A phenylalanine on a loop is the most distinctive residue of this site, which also takes in a strand and neighbouring helices. The target is a soluble P-type ATPase from Negativicutes, possibly just one domain of it.

Target sequence: MISVQLPNGRQYEFRHVVFDYDGTLAEEGRMSDEARQLLAELAAKTHVAVITADTFGLAHQELAAVPEVELIILAAGQDGTEKARCIQEWGAEHTVVVGNGVNDQPMFFIAGLKICVLGPEGASTGVLAAANIVVRSPADAIRLLLNSKRLIAILRT

Starting binder, a 74-residue miniprotein: RARRYRIFFRGPDGRFYSLPFDANGRYRLGPLDGPGASPAARARAERQFERARQSPEFRRLFARLVREFLAALR

Here is the predicted structure of the unmutated complex.
């Protein structure tokens, strides 16, 4: 669990961190070794999942060394409302979502914390507008979630 | 250690299901969420699994989806 207590007394508890794969964790289907190592560290502290609609894509291979991370396969289609439905069952308000694309916007509308990765594949303006935090890489998103002091600094008013 | 998988799909009843399975294609009927899920989310997940256990059609669909996914990973 990721606990954040702000100086003004506000308190957040996040039990789930959900990453989209393409354009967020991956560039052209590939992940960096750094991102994999940081994902493993994060998964030791909380539930971490990667959502993909591409049942035959590279996500399985790129995550082979990080079995602690749950791989969620969207067999019903690639609609962003299916991603949102997935996290609603866990409690969207206790879920951090990390994404970049139009398909991530429905998750961003309901999640407790929303991190946009504005990386080499770009990000939708809808995700940017809905985000609480924007980072330049998946590694930076994970570092924030691992370091409560940095997360507090961004979220405090 | 075996990779944790979860397949999210629309069942023949029109409802969405999220079921964990392992690399051997064996699935377990239990909570859809991880540790720390709300009591309401756990209760919904358990009702959903209970309905799945009552339907041979649902079991066949899920088994087919898992088998096809594992075959694609080869």
């Amino acid at each position: 669990m990721i606990s954040v207590q702000l100086p003004n007394g506000r308190q957040y508890e996040f039990r789930h961190v959900v990453f989209d794969y393409d354009g967020t964790l991956a560039e052209e289907g590939r992940m960096s070794d750094e991102a994999r190592q940081l994902l493993a560290e994060l998964a030791a502290k909380t539930h971490v999942a990667v959502i993909t609609a591409d049942t035959f894509g590279l996500a399985h291979q790129e995550l082979a060394a990080v079995p602690e991370v749950e791989l969620i396969i969207l067999a019903a289609g690639q609609d962003g409302t299916e991603k949102a439905r997935c996290i609603q069952e866990w409690g969207a308000e206790h879920t951090v979502v990390v994404g970049n694309g139009v398909n991530d916007q429905p998750m961003f509308f309901i999640a407790g914390l929303k991190i946009c990765v504005l990386g080499p594949e770009g990000a939708s303006t809808g995700v940017l507008a809905a985000a609480n935090i924007v980072v330049r890489s998946p590694a930076d998103a994970i570092r924030l979630l691992l370091n409560s002091k940095r997360l507090i600094a961004i979220l405090r008013t | 250690r075996a990779r944790r998988y979860r397949i999210f799909f629309r069942g023949p009843d029109g409802r969405f299901y999220s079921l964990p399975f392992d690399a051997n294609g064996r699935y377990r009927l239990g909570p859809l969420d991880g540790p720390g899920a709300s009591p309401a989310a756990r209760a919904r997940a358990e009702r959903q699994f209970e309905r799945a256990r009552q339907s041979p059609e649902f079991r066949r669909l899920f088994a087919r989806l898992v088998r096809e996914f594992l075959a694609a990973l080869r």

All structures and effects here come from computer prediction, and none has been confirmed by experiment. The starting binder has no reliably predicted placement on the target. Each candidate applies one or more swaps to the best design so far and is compared with it.

## Candidate 1

Swapping R to Y at position 4, R to K at position 6 and R to H at position 44 is predicted to diminish binding. The first two lie in the binder's first strand, the third in its first helix. Neither version docks convincingly, so contacts offer no explanation. The starting design stays.

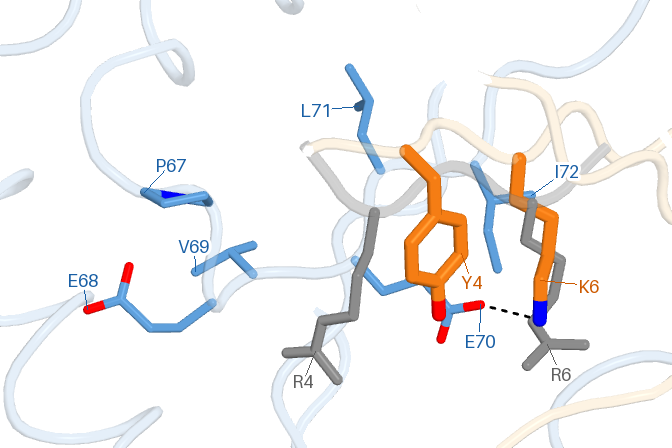
The swaps at positions 4 and 6 near target P67 to I72, with old side chains gray, new ones orange and target residues blue. Dashes in these pictures mark polar contacts in a single prediction; the text goes by what most predictions agree on, which may be fewer bonds.

## Candidate 2

R to M at position 3, F to H at position 16 and D to P at position 33 are together predicted to boost binding. A credible complex appears. Binder H16, on the second strand, hydrogen bonds to target E82 and lies against E82 and R85. Unlike phenylalanine, histidine offers a polar ring to this charged helix. In the binder's loops, P33 rests on target E89, while M3 finds no lasting partner. No swap can claim the gain alone, and all three carry forward.

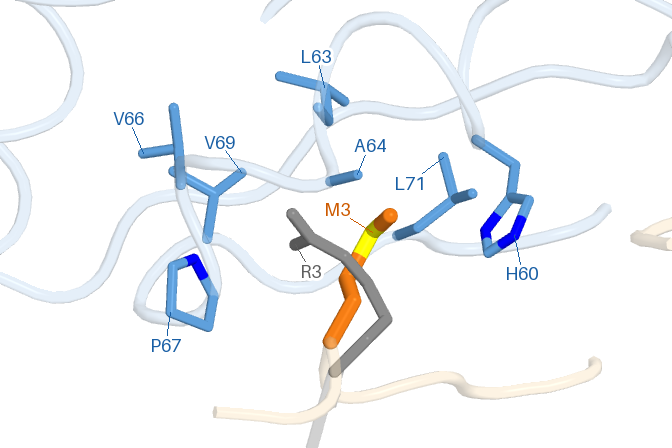
R to M at position 3, with target H60, L63, P67 and L71.

## Candidate 3

With F to L at position 8, predicted binding is essentially unchanged. This first-strand residue keeps its backbone hydrogen bonds to target I73 and A75. Both side chains touch target L74 and C86, and leucine trades R85 for I72. Either hydrophobic group seems to fit, and F8 stays.

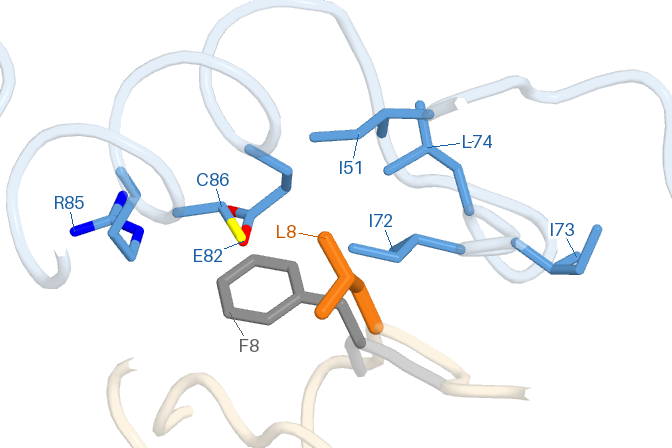
F to L at position 8, among target I72, L74, R85 and C86.

## Candidate 4

Pairing F to L at position 8 with H to V at position 16 leaves predicted binding about level. L8 behaves as before. Valine still touches target R85 but cannot hydrogen bond to E82, which gains a salt bridge with binder R10, perhaps in compensation. Neither swap is kept.

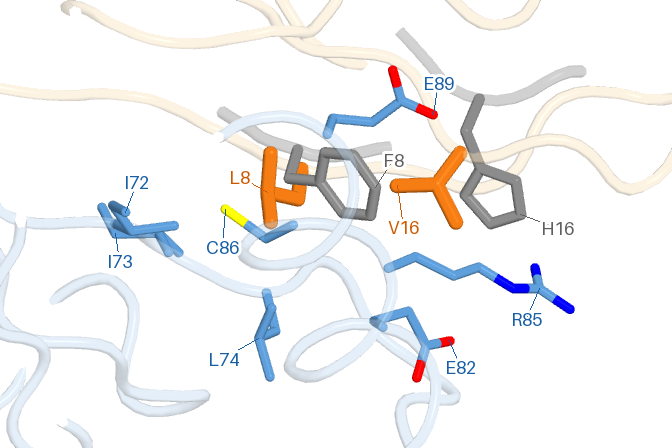
The swaps at positions 8 and 16, beside target L74, E82, R85 and C86.

## Candidate 5

P to V at position 35 is predicted to boost binding. In this binder loop, proline contacts the target's H16 and H47, whereas valine lies against target E89 and forms a backbone hydrogen bond with it. Replacing proline frees a backbone NH and loosens the loop, which may allow the move. Binder R10 gains a salt bridge to target E82, although binder Y5 loses its hydrogen bond to target H60. V35 carries forward.

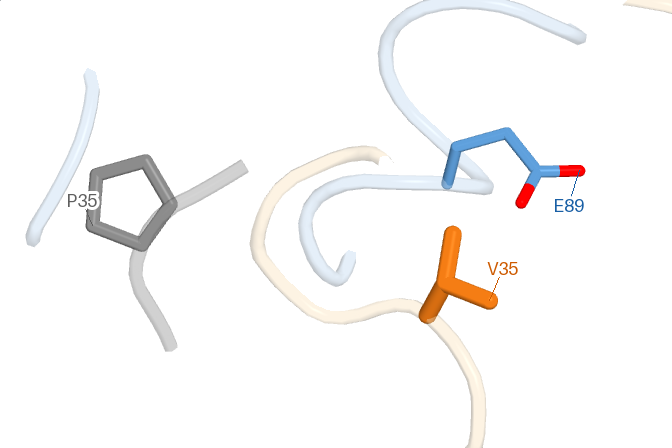
P to V at position 35 near target E89, with the old binder laid onto the new pose.

## Candidate 6

A boost in binding is predicted for G to A at position 34 with L to I at position 73. Loop residue G34 only grazes target E89 to G91, while A34 makes a backbone hydrogen bond to Q88. Position 73, in the binder's second helix, touches target H60 either way.

The whole binder shifts. Its Y5 regains the bond to H60, and its F8 exchanges target R85 for I72 and E82. Binder R10 loses the E82 salt bridge but escapes the like charge of R85. The gain may reflect this reseating, and both swaps are kept.

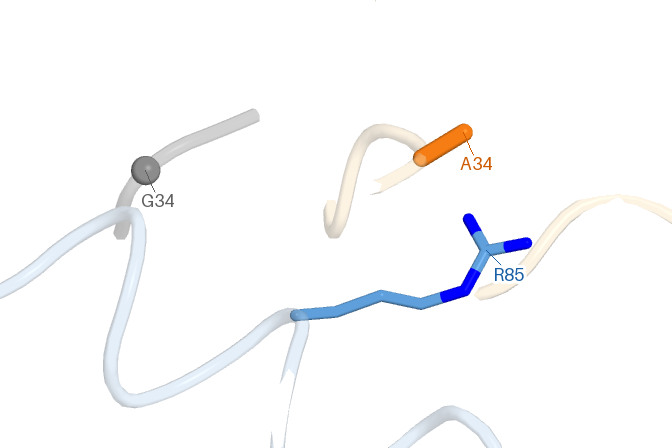
G to A at position 34 near target R85, with the old binder laid onto the new pose.

## Candidate 7

F to N at position 9 is predicted to diminish binding sharply. This first-strand phenylalanine only brushes target A75 and Q78, yet with asparagine the model cannot place the binder reliably. Such slight contacts do not explain the loss, though the ring may support the binder's own fold. F9 stays.

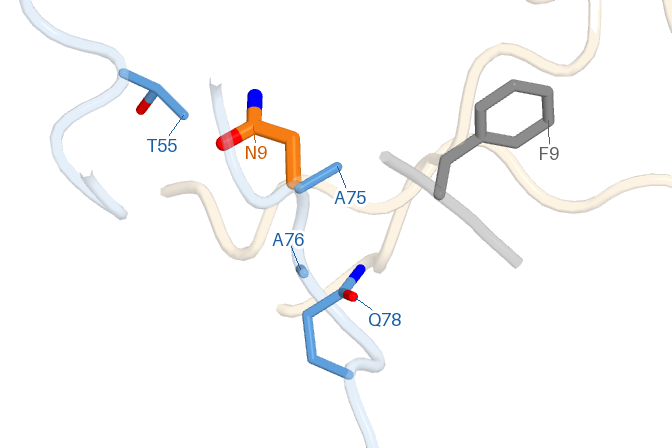
F to N at position 9 near target A75 and Q78, with the variant laid onto the earlier pose.

## Candidate 8

Y to K at position 5 is predicted to diminish binding greatly. From the first strand, tyrosine lies against target H60 and L71 and hydrogen bonds to H60. With lysine, no dependable complex forms, probably because a flexible, charged chain cannot replace a broad ring with a polar tip. Y5 stays.

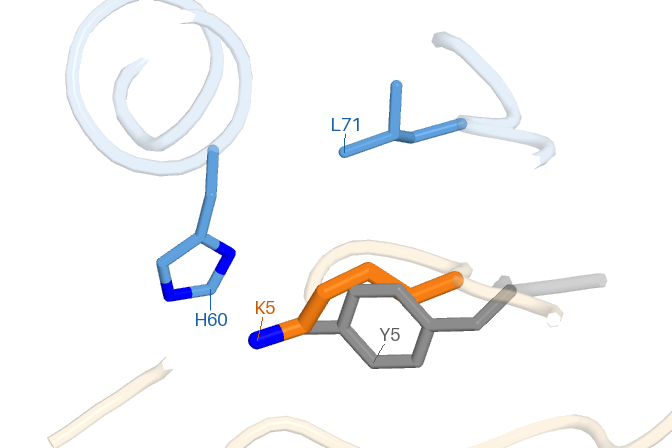
Y to K at position 5, beside target H60 and L71.

## Candidate 9

F to L at position 8 returns, and is now predicted to boost binding. Leucine keeps phenylalanine's contacts with target I72, L74, E82 and C86 and its bonds to I73 and A75, but drops a backbone bond to Q78. Binder P33 gains a backbone bond to target Q88, and binder L32 leaves C86. The smaller side chain may suit the shifted binder better, so a neutral swap can be worth revisiting after other changes. L8 carries forward.

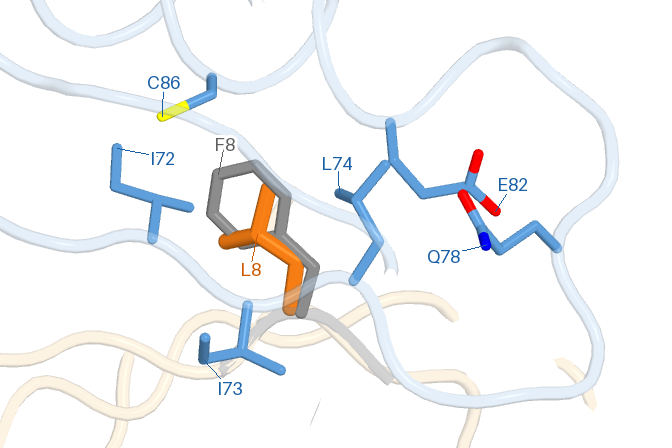
F to L at position 8, among target I72, L74, E82 and C86.

## Candidate 10

Together, Y to H at position 5, A to V at position 34 and A to E at position 72 are predicted to diminish binding severely. Reliable docking disappears, and with it the Y5 contacts to target H60 and L71, the A34 bond to Q88 and the contact of binder A72, in the second helix, with target F56. Histidine may be too short, valine too bulky, or glutamate too polar beside a phenyl ring. The causes cannot be separated, and nothing is kept.

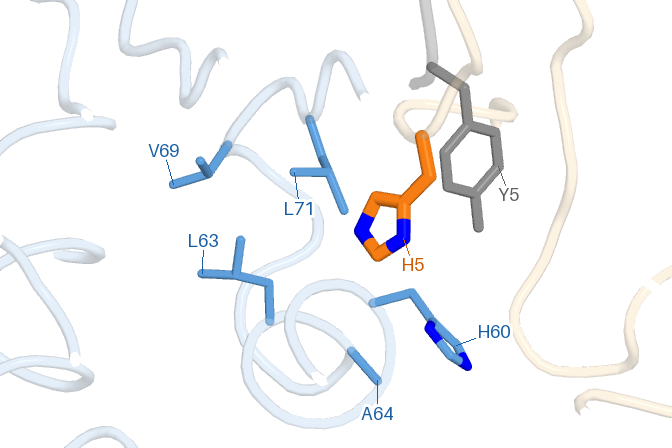
Y to H at position 5, near target H60, L63 and L71.

## Candidate 11

R to S at position 10, G to N at position 36 and I to L at position 73 are predicted to diminish binding. At position 10 in the first strand, serine hydrogen bonds to target Q78, which arginine only skims. Loop position 36 keeps its backbone bond to target Q88, and position 73 still touches H60. However, binder H16 loses a hydrogen bond to target D79, and P33 its bond to Q88. These losses may outweigh the new bond, and the swaps are dropped.

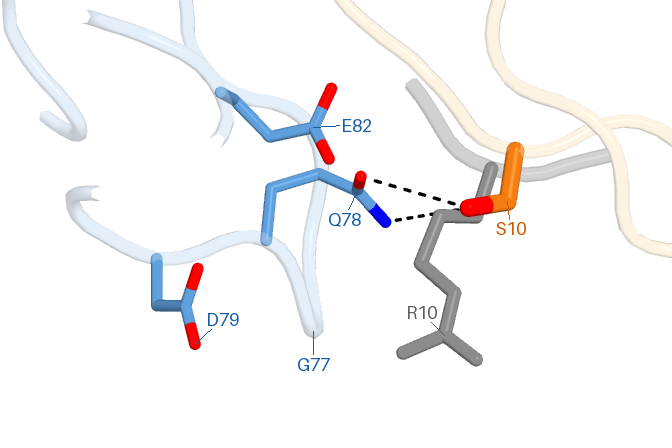
R to S at position 10, beside target G77, Q78 and D79.

## Candidate 12

The combination of M to Y at position 3, I to F at position 7 and R to A at position 15 is predicted to boost binding. Y3 lies against target E70, which methionine hardly reaches. In the first strand, F7 keeps isoleucine's contact with target I73 and adds F56, which binder Y5 now touches too. Position 15, on the second strand, has no stable target contact in either form.

Binder R10 settles against target G77, and H16 bonds to T81, while binder R4, P33 and F69 lose contacts with target L63, Q88 and I73, respectively. The aromatic cluster around F56 is a plausible source of the gain, though it is not tested alone. All three swaps carry forward.

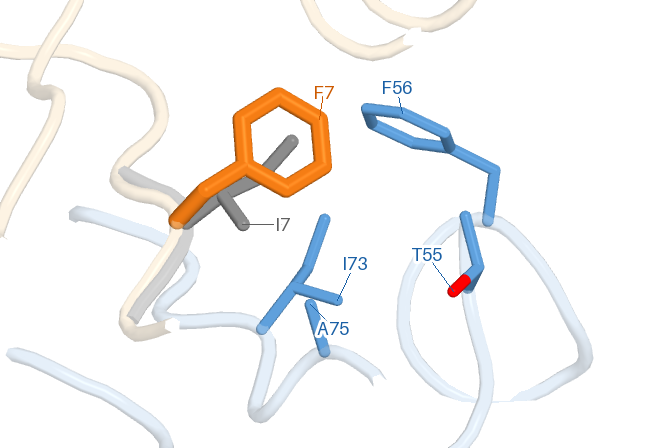
I to F at position 7, beside target F56 and I73.

## Candidate 13

Y to R at position 3, A to G at position 34 and V to P at position 35 are predicted to diminish binding markedly. R3 leaves target E70 and hydrogen bonds to the backbone of L63, V66 and V69. Position 34 still grazes target R85, and P35 touches A84, Q88 and I110 as valine does. Elsewhere, binder Y5 and F7 both lose target F56, and H16 loses its bond to T81. The new bonds apparently cannot make up for this, and none of the swaps is kept.

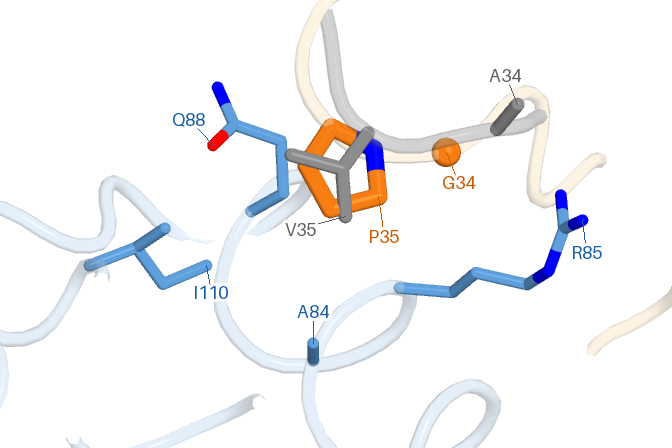
The swaps at positions 34 and 35, near target A84, R85, Q88 and I110.

## Candidate 14

A steep drop in binding is predicted for R to L at position 4, A to K at position 34 and A to R at position 72. Beforehand, R4 touches target P67 and pairs with the L71 backbone, A34 grazes R85, and A72 touches F56. Afterwards, the placement is uncertain. Lysine could repel R85, or arginine could crowd F56, but neither is tested alone. The swaps are discarded.

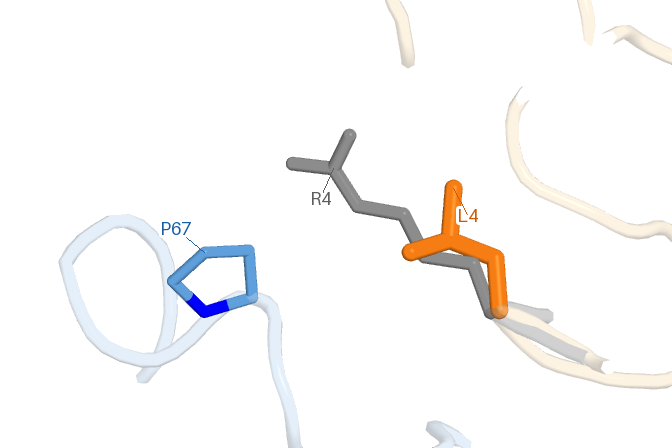
R to L at position 4 near target P67, with the variant laid onto the earlier pose.

## Candidate 15

Y to H at position 5, R to K at position 10 and A to M at position 37 are predicted to diminish binding heavily. No trustworthy complex remains to hold Y5 against target F56, H60 and L71, or R10 against G77. Loop residue A37 has no lasting contact to lose. Suspicion falls on position 5, since each replacement there accompanies a collapse, although only lysine is tested alone. The best design so far stands.

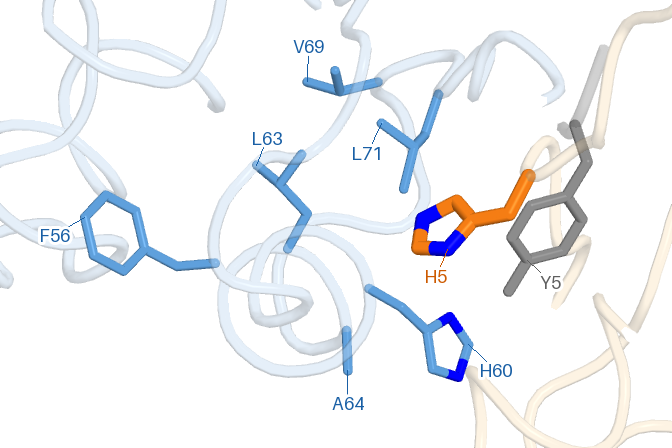
Y to H at position 5, near target F56, H60 and L71.

## Candidate 16

L to I at position 8 makes little difference to predicted binding. Isoleucine repeats leucine's side-chain contacts and backbone bonds, suggesting that this hydrophobic patch accepts either shape. Binder L32 gains contact with target E89, and H16 loses its bond to T81. L8 stays.

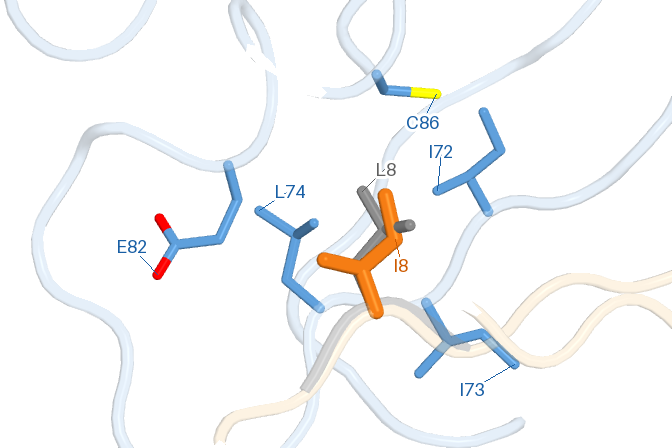
L to I at position 8, among target I72, L74, E82 and C86.

## The overall best design

Candidate 12 is the best overall, with a confidently modelled interface and far better predicted binding than the start.

Final sequence: RAYRYRFLFRGPDGAHYSLPFDANGRYRLGPLPAVGASPAARARAERQFERARQSPEFRRLFARLVREFLAAIR

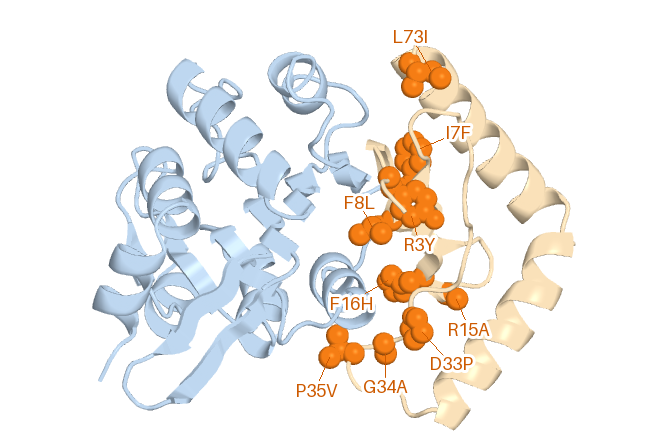
The final complex, with the target pale blue, the binder pale orange and side chains that differ from the start as orange spheres.

## What the target wants

The predictions favor a binder strand paired with the target's strand, through backbone bonds from binder positions 4, 6 and 8 to target L71, I73 and A75. Along it, they favor tyrosine at 5 against target F56, H60 and L71, phenylalanine at 9, and a hydrophobic residue, leucine or isoleucine, at 8 against I72, L74 and C86. The best design also places F7 and a small A72 against target F56.

Polar partners surround this core. Binder R6 and R42 form salt bridges with target E70 and E89, and binder H16 hydrogen bonds to D79 and T81, although valine is tolerated there in an earlier design. In the loop, the predictions favor valine over proline at 35, against target A84, Q88 and I110.

They disfavor lysine at 5, asparagine at 9, and gaining hydrogen bonds at the cost of packing on F56. Histidine at 5, larger residues at 34 and charged ones at 72 also call for caution, though these are tested only alongside other swaps.